The starting design was a 64-residue minibinder of three helices, set against ENY2, a transcription and mRNA export factor from flowering plants.

Target sequence: MKTSINRPPTPDAEEDQDHQPTLQEIINIKMIESGEKERLKELLRERLIECGWRDEMKALCRAFARKKGRNNVTVDDLVQVITPKGRASVPDSVKAELLQRIRTFLTSVSI

Starting binder: MEEILSKENIRNIASGFLVYIPLEPIYDFAEEIGLMDEKTRKRMERFFKAAEEFGFEEVLKIQQ

Predicted starting complex, target first:
Amino acid sequence: MKTSINRPPTPDAEEDQDHQPTLQEIINIKMIESGEKERLKELLRERLIECGWRDEMKALCRAFARKKGRNNVTVDDLVQVITPKGRASVPDSVKAELLQRIRTFLTSVSI
Amino acid sequence: MEEILSKENIRNIASGFLVYIPLEPIYDFAEEIGLMDEKTRKRMERFFKAAEEFGFEEVLKIQQ
Repeated sequence: MKTSINRPPTPDAEEDQDHQPTLQEIINIKMIESGEKERLKELLRERLIECGWRDEMKALCRAFARKKGRNNVTVDDLVQVITPKGRASVPDSVKAELLQRIRTFLTSVSI
Repeated sequence: MEEILSKENIRNIASGFLVYIPLEPIYDFAEEIGLMDEKTRKRMERFFKAAEEFGFEEVLKIQQ
């Protein structure tokens, strides 16, 4: 039974569907336990600093705060407005590297 | 097994990282200019904890 390895207790009686969220939960736990989730976050952080994305993100935040007025801006405003811009501006090369690392990890786990 | 390695599954996992990563410079900026209070930090902690417990697909729903 290959599904019994390090699997967290799944709430079998929950109202949620049993298919996609259960698989996602298993993958998430395996990424955490192996350290791969942290390694991928570190990889992304490094790549995005190297290409100037992090500096651009802060510039976007500064411009928004100046436009709205520092006394009127909230963290929620920043998250709602800036997160999609940051997500859209991640270079394709960084995305490709992330996808390849995820594929490699999933291959190692499903064997 | 095909579901695990599907292009859709891999993209969903990647999308979670791409939602998660912009929050770091945003919160760093918010801290820098004094916007981070106790209430905001607690909400941020709940958001990151949800990503750890439920995976990135649930994080994407929260961003909506």

All the structures and binding outcomes described here were predicted by computation, and none was measured.

The binder's long first helix made most of the contacts. Its Phe17 sat among the target's Met31, Leu40, Leu44 and Leu98, its Ile21 and Pro25 lay against target Trp53, and its Ile26 and Phe29 covered the surface around target Leu78. Binder Glu24, Asp28 and Arg43 formed salt bridges with target Arg45, Arg54 and Asp76. Each mutant was built on the template, the best design up to that point, and compared with it.

## Mutant 1: positions 15, 22 and 56

Ser15Asp/Pro22Ala/Phe56Trp made the modelled interaction much stronger. On the first helix, Asp15 formed a salt bridge with target Arg87, which serine had only grazed. Ala22 kept proline's contact with target Trp53 but lost Thr83. On the third helix, Phe56 had rested on target Lys37, whereas Trp56 lay across Val79, Thr83, Pro84 and Arg87. Charge pairing and a broad ring on a partly nonpolar patch could both have helped. All three substitutions entered the template.

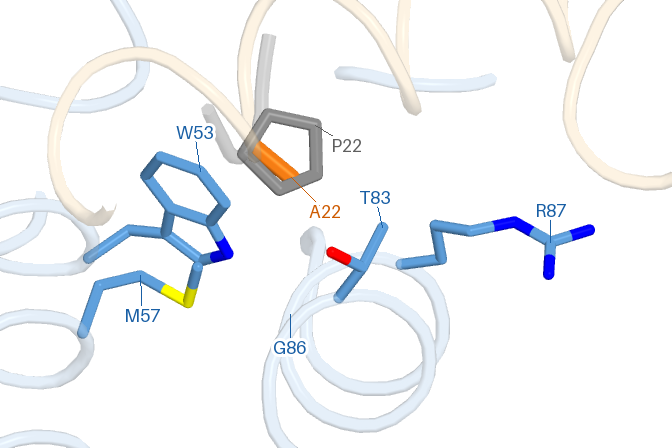
Pro22Ala near target Trp53, Thr83 and Arg87, with the old side chain gray, the new one orange and target residues blue. Only one of the repeated predictions is pictured each time, with dashes for its possible hydrogen bonds; the text goes by what most predictions agree on, which may be fewer bonds.

## Mutant 2: positions 26 and 52

With Ile26Gln/Glu52Met, the modelled interaction was essentially unchanged. Gln26 gave up packing against target Met57 and Leu78 but hydrogen-bonded to Thr83 and the Val79 backbone, perhaps an even trade. On the second helix, Met52 lost both a salt bridge to target Lys41 and an unfavorable approach to Glu38. The template stayed.

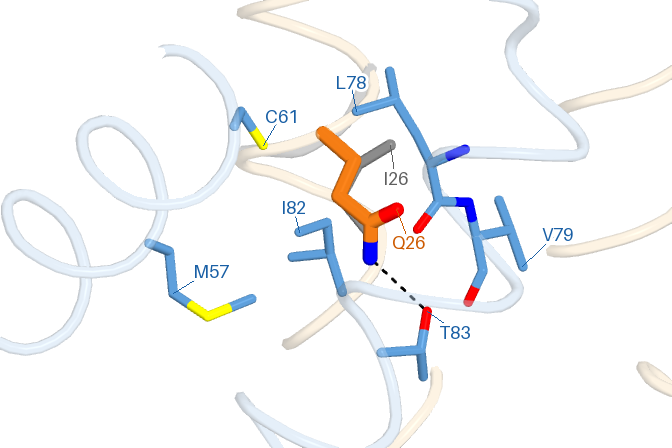
Ile26Gln among target Met57, Leu78, Val79 and Thr83.

## Mutant 3: positions 13 and 27

Ile13Val/Tyr27Glu left the modelled interaction about as strong as before. The shorter Val13 still reached target Ile27, Met31 and Ile102, missing only Leu106. Neither side chain at binder position 27 made a lasting contact. The pair was set aside.

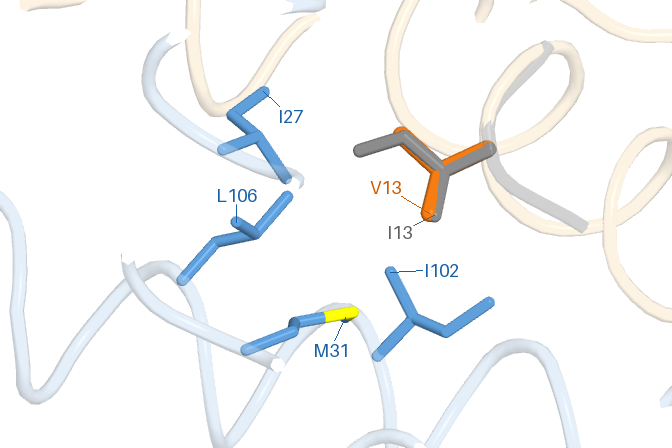
Ile13Val beside target Ile27, Met31, Ile102 and Leu106.

## Mutant 4: positions 5 and 41

The modelled interaction weakened with Leu5Gln/Arg41Tyr. In the binder's N-terminal loop, Leu5 had packed against target Leu106 and Thr107; glutamine instead hydrogen-bonded to Ser110. Binder position 41 stayed clear of the target, so lost nonpolar cover is a plausible cause, though an indirect effect of tyrosine remains possible.

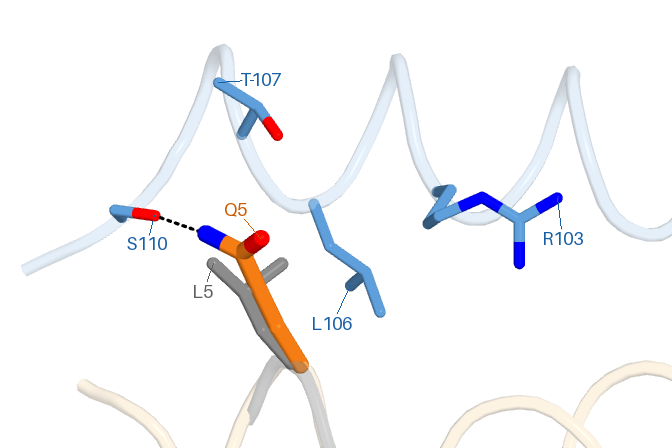
Leu5Gln near target Leu106, Thr107 and Ser110.

## Mutant 5: positions 14, 26 and 29

Ala14Pro/Ile26Leu/Phe29Ile gave a far weaker modelled interaction. Pro14 lost target Leu98, and proline, lacking an amide hydrogen, may have strained the helix. Leu26 let go of target Met57 and Thr83, while Ile29 reached Lys58 but no longer Ala65 or Leu78. Any of these could have contributed.

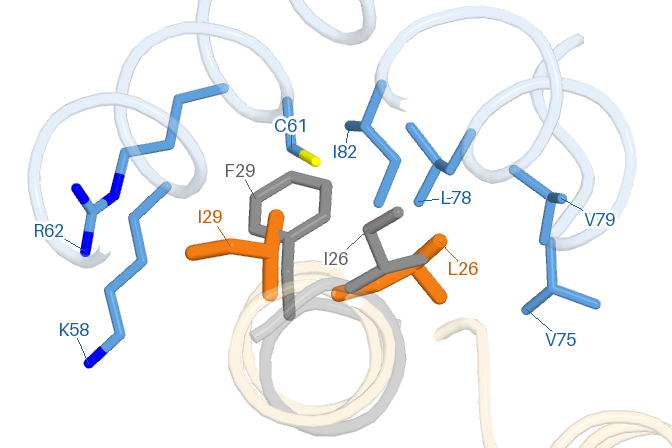
Ile26Leu and Phe29Ile facing target Cys61, Leu78, Val79 and Ile82.

## Mutant 6: positions 27 and 53

Tyr27Glu/Glu53Val strengthened the modelled interaction. Glu27 again had no persistent partner, and Val53, on the second helix, only brushed target Gln24, Glu25 and Asn28. Removing a negative charge near Glu25 may have helped, as may a new salt bridge from binder Asp28 to target Lys58, but the contacts offer no firm explanation. Both substitutions joined the template.

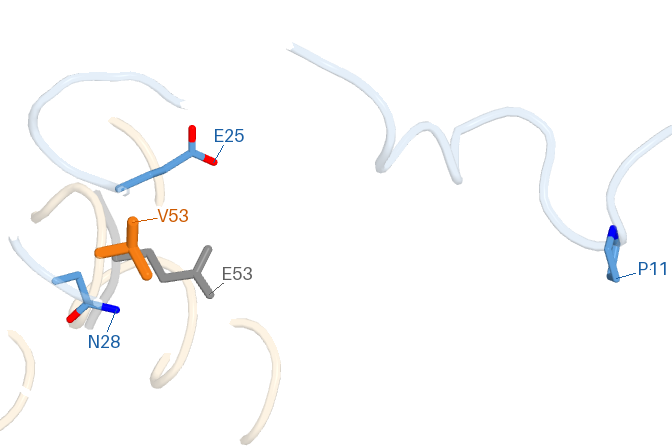
Glu53Val near target Pro11, Glu25 and Asn28.

## Mutant 7: positions 11 and 22

Arg11Gln/Ala22Gln produced a weaker modelled interaction. Binder position 11 hardly met the target either way. Gln22 added contacts with target Met57 and Thr83, but binder Ile21 came off target Trp53 and binder Ile26 off target Met57. The longer, polar side chain may have crowded its neighbors.

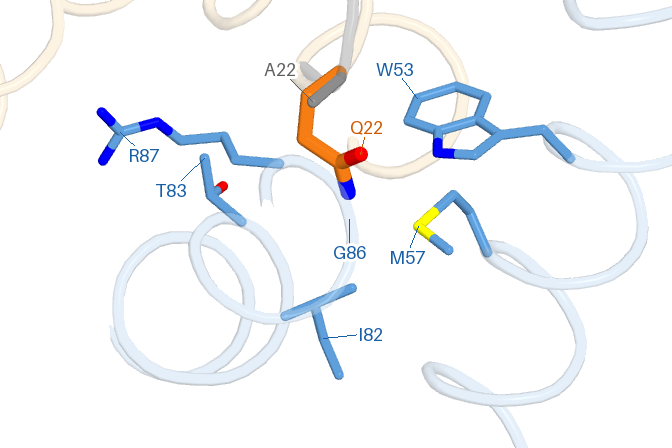
Ala22Gln against target Trp53, Met57 and Thr83.

## Mutant 8: positions 19, 20 and 35

After Val19Ala/Tyr20Asp/Leu35Tyr, the modelled interaction was much weaker. Ala19 fell short of target Arg87, and Asp20 kept neither tyrosine's hydrogen bond nor its packing with target Lys41, despite the complementary charge. In the loop after the first helix, Tyr35 held target Thr74 and Val75 but lost Val73. These losses probably added up.

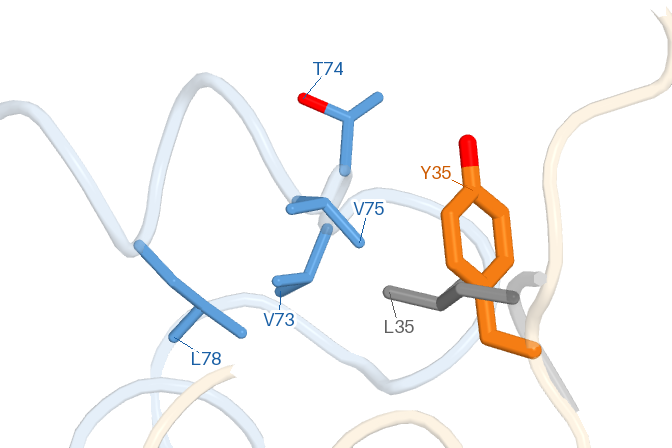
Leu35Tyr alongside target Val73, Thr74 and Val75.

## Mutant 9: positions 12, 25 and 54

The modelled interaction got weaker with Asn12Ser/Pro25Phe/Phe54Gln. Phe25 reached target Arg54, Lys58, Cys61 and Ile82 but left Trp53, as did binder Ile21, suggesting that the ring displaced useful packing. Gln54 also lost phenylalanine's contact with target Glu25, and Ser12 lost a glancing one with Gln24.

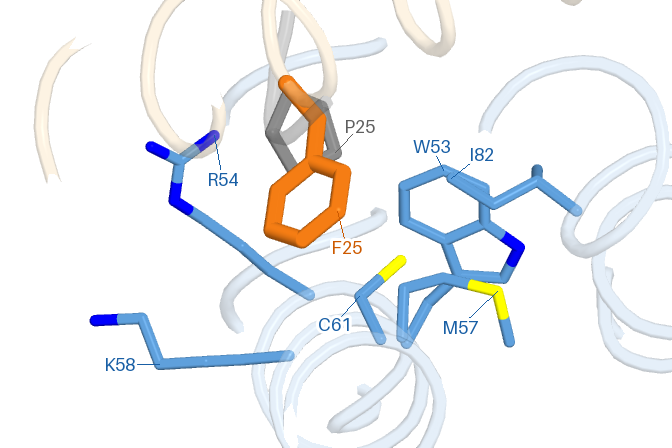
Pro25Phe among target Trp53, Met57, Cys61 and Ile82.

## Mutant 10: positions 17, 25 and 35

Phe17Tyr/Pro25Phe/Leu35Arg weakened the modelled interaction. Tyr17 lost target Leu44, Leu98 and Ile102, possibly because a hydroxyl suits that hydrophobic pocket poorly. Phe25 again abandoned target Trp53. Arg35 exchanged leucine's packing along target Val73 to Val75 for contact with Asn71 and hydrogen bonds to the Asn71 and Val73 backbone.

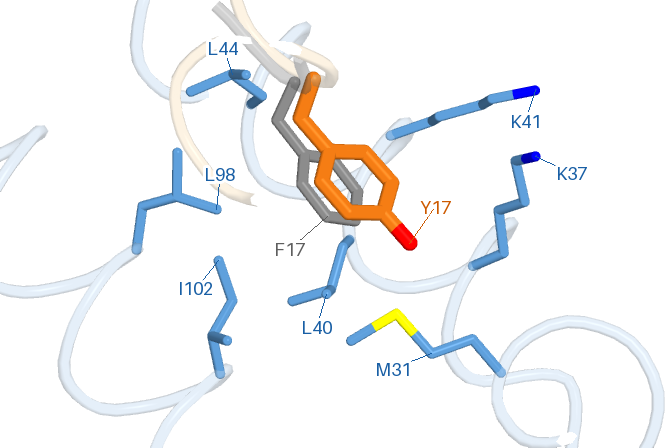
Phe17Tyr surrounded by target Met31, Leu40, Leu44, Leu98 and Ile102.

## Mutant 11: positions 12, 30 and 56

For Asn12His/Ala30Ile/Trp56Gln, the modelled interaction came out weaker. His12 gained a hydrogen bond to target Gln24, and Ile30 packed against Val75 and Leu78. Gln56, however, kept only target Arg87 from tryptophan's broad footprint, and binder Leu35 slipped off target Val73 and Thr74. Those losses apparently outweighed the gains.

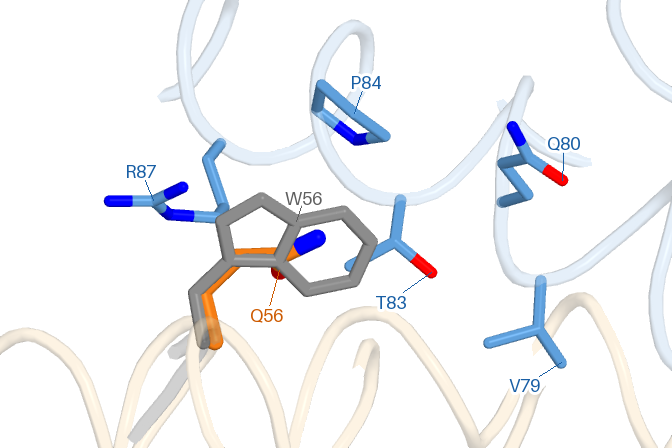
Trp56Gln over target Val79, Thr83, Pro84 and Arg87.

## Mutant 12: positions 29 and 30

Phe29Trp/Ala30Val led to a weaker modelled interaction. Trp29 kept phenylalanine's partners and added target Lys58, while Val30, like alanine, scarcely reached the target. Binder Asp28 lost its salt bridge to target Lys58, and binder Ile26 lost target Val79, so the extra bulk may have disturbed an already close fit.

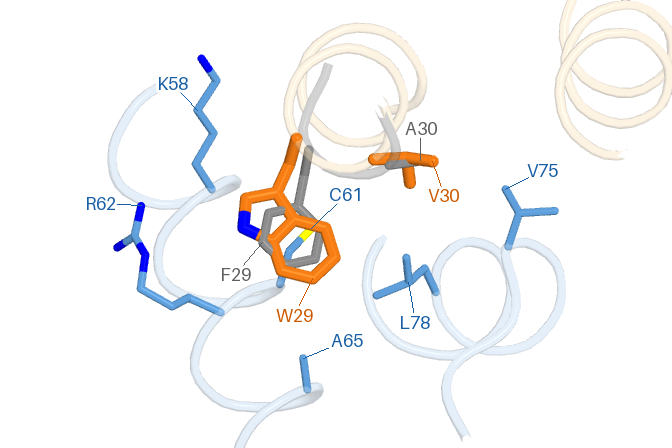
Phe29Trp and Ala30Val near target Lys58, Cys61, Ala65 and Leu78.

## Mutant 13: positions 18 and 33

Leu18Ile/Ile33Val made little difference to the modelled interaction. Ile18 retained target Val90 and Leu98, trading Leu44 and Lys95 for Arg87. Val33 still leaned on target Arg70, though without the backbone hydrogen bond. These conservative changes seemed tolerated but were not kept.

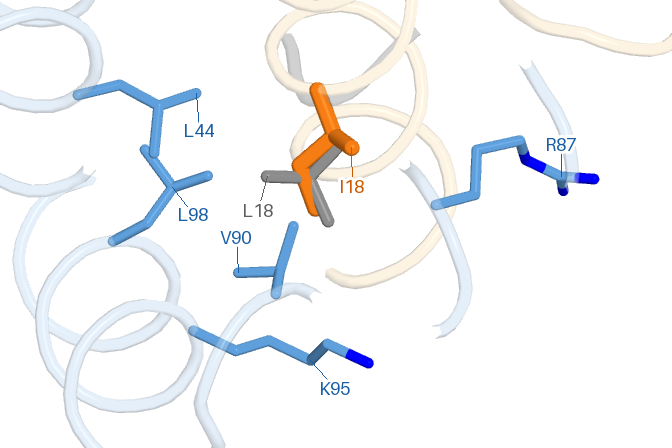
Leu18Ile among target Leu44, Arg87, Val90 and Leu98.

## Mutant 14: positions 14, 28 and 33

The modelled interaction held roughly steady with Ala14Leu/Asp28Glu/Ile33Arg. Leu14 touched target Leu98 as alanine had, and Glu28 preserved the salt bridges to Arg54 and Lys58. Arg33 brought a like charge near target Arg70 at no evident net cost, perhaps because these flexible side chains could turn toward solvent. The template stood.

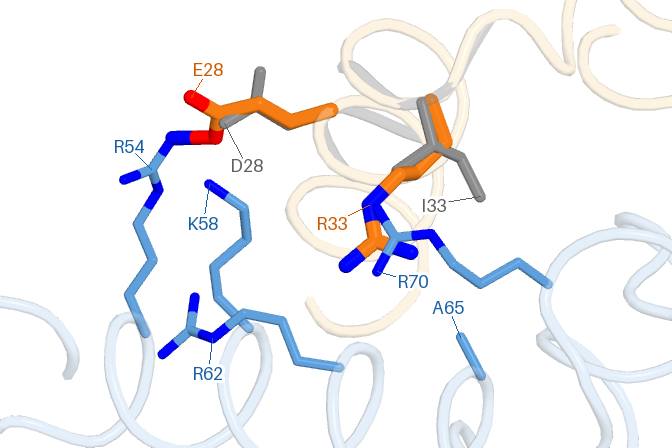
Asp28Glu and Ile33Arg near target Arg54, Lys58 and Arg70.

## Mutant 15: positions 21, 24 and 33

Ile21Val/Glu24Gln/Ile33Trp left the modelled interaction weaker. Val21 kept target Leu44 and gained Leu48 but lost Lys41 and Trp53. Neutral Gln24 could not form the salt bridge to target Arg45. Trp33 added contact with target Ala65, which apparently did not compensate.

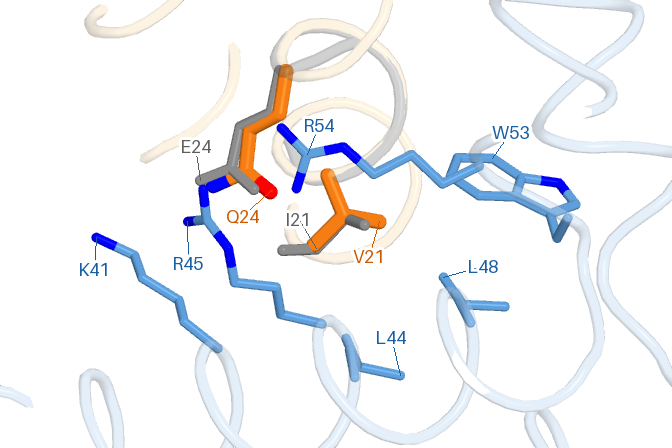
Ile21Val and Glu24Gln facing target Leu44, Arg45 and Trp53.

## Mutant 16: positions 13 and 63

With Ile13Val/Gln63Leu, the modelled interaction grew stronger. Val13 again gave up only target Leu106. Near the binder's C-terminus, Leu63 replaced a hydrogen bond to the target's Asp76 backbone with packing against Asp76 and Gln80, plausibly extending the patch beside binder Trp56. Neither substitution was tested alone, and both were kept.

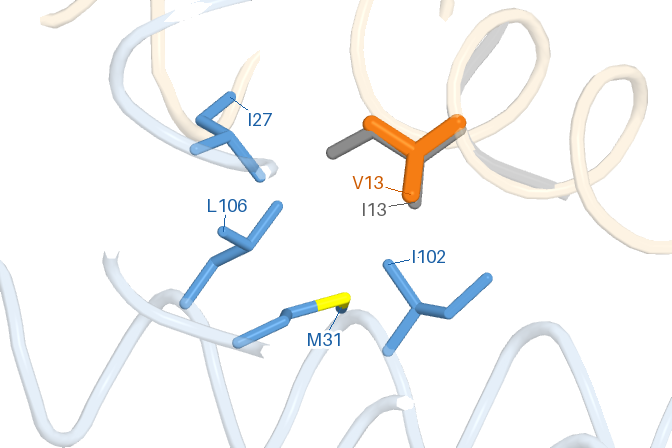
Ile13Val next to target Ile27, Met31, Ile102 and Leu106.

## What the target wants

That mutant was the best overall, with a confidently predicted interface and a much stronger modelled interaction than the starting design. It carried Ile13Val/Ser15Asp/Pro22Ala/Tyr27Glu/Glu53Val/Phe56Trp/Gln63Leu.

Final binder: MEEILSKENIRNVADGFLVYIALEPIEDFAEEIGLMDEKTRKRMERFFKAAEVFGWEEVLKILQ

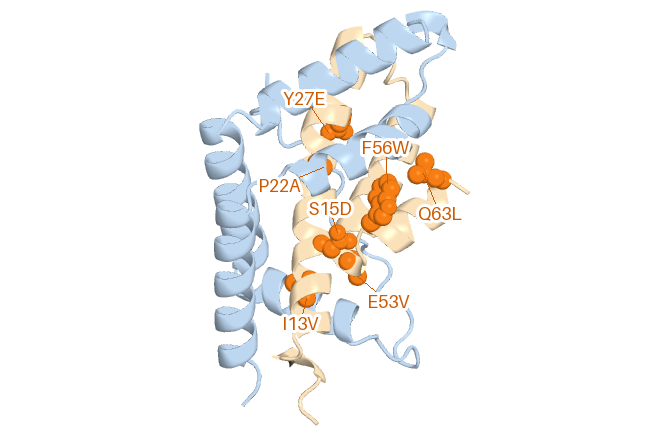
The final complex, with the target pale blue, the binder pale orange and side chains differing from the start as orange spheres.

The predictions favor a closely fitted hydrophobic face on the first helix: Phe17 in the target's Met31/Leu44/Leu98 pocket, Ile21, Ala22 and Pro25 against target Trp53, and Ile26 and Phe29 around target Leu78. They favor extending that face with leucines at binder positions 5, 35 and 63 and tryptophan at 56. Around it, acidic residues at binder positions 15, 24 and 28 suit target Arg87, Arg45 and Arg54, and binder Tyr20 suits target Lys41. Binder positions 13, 18 and 33 appear more forgiving, and 26 accepted a hydrogen-bonding glutamine.

Since substitutions always came in groups, the warnings are inferences. The predictions argue against proline at binder position 14, extra bulk at 22, 25 or 29, a hydroxyl on the ring at 17, and polar replacements at 5 or 56. Above all, they favor preserving the packing on target Trp53, which new contacts nearby repeatedly failed to make up for.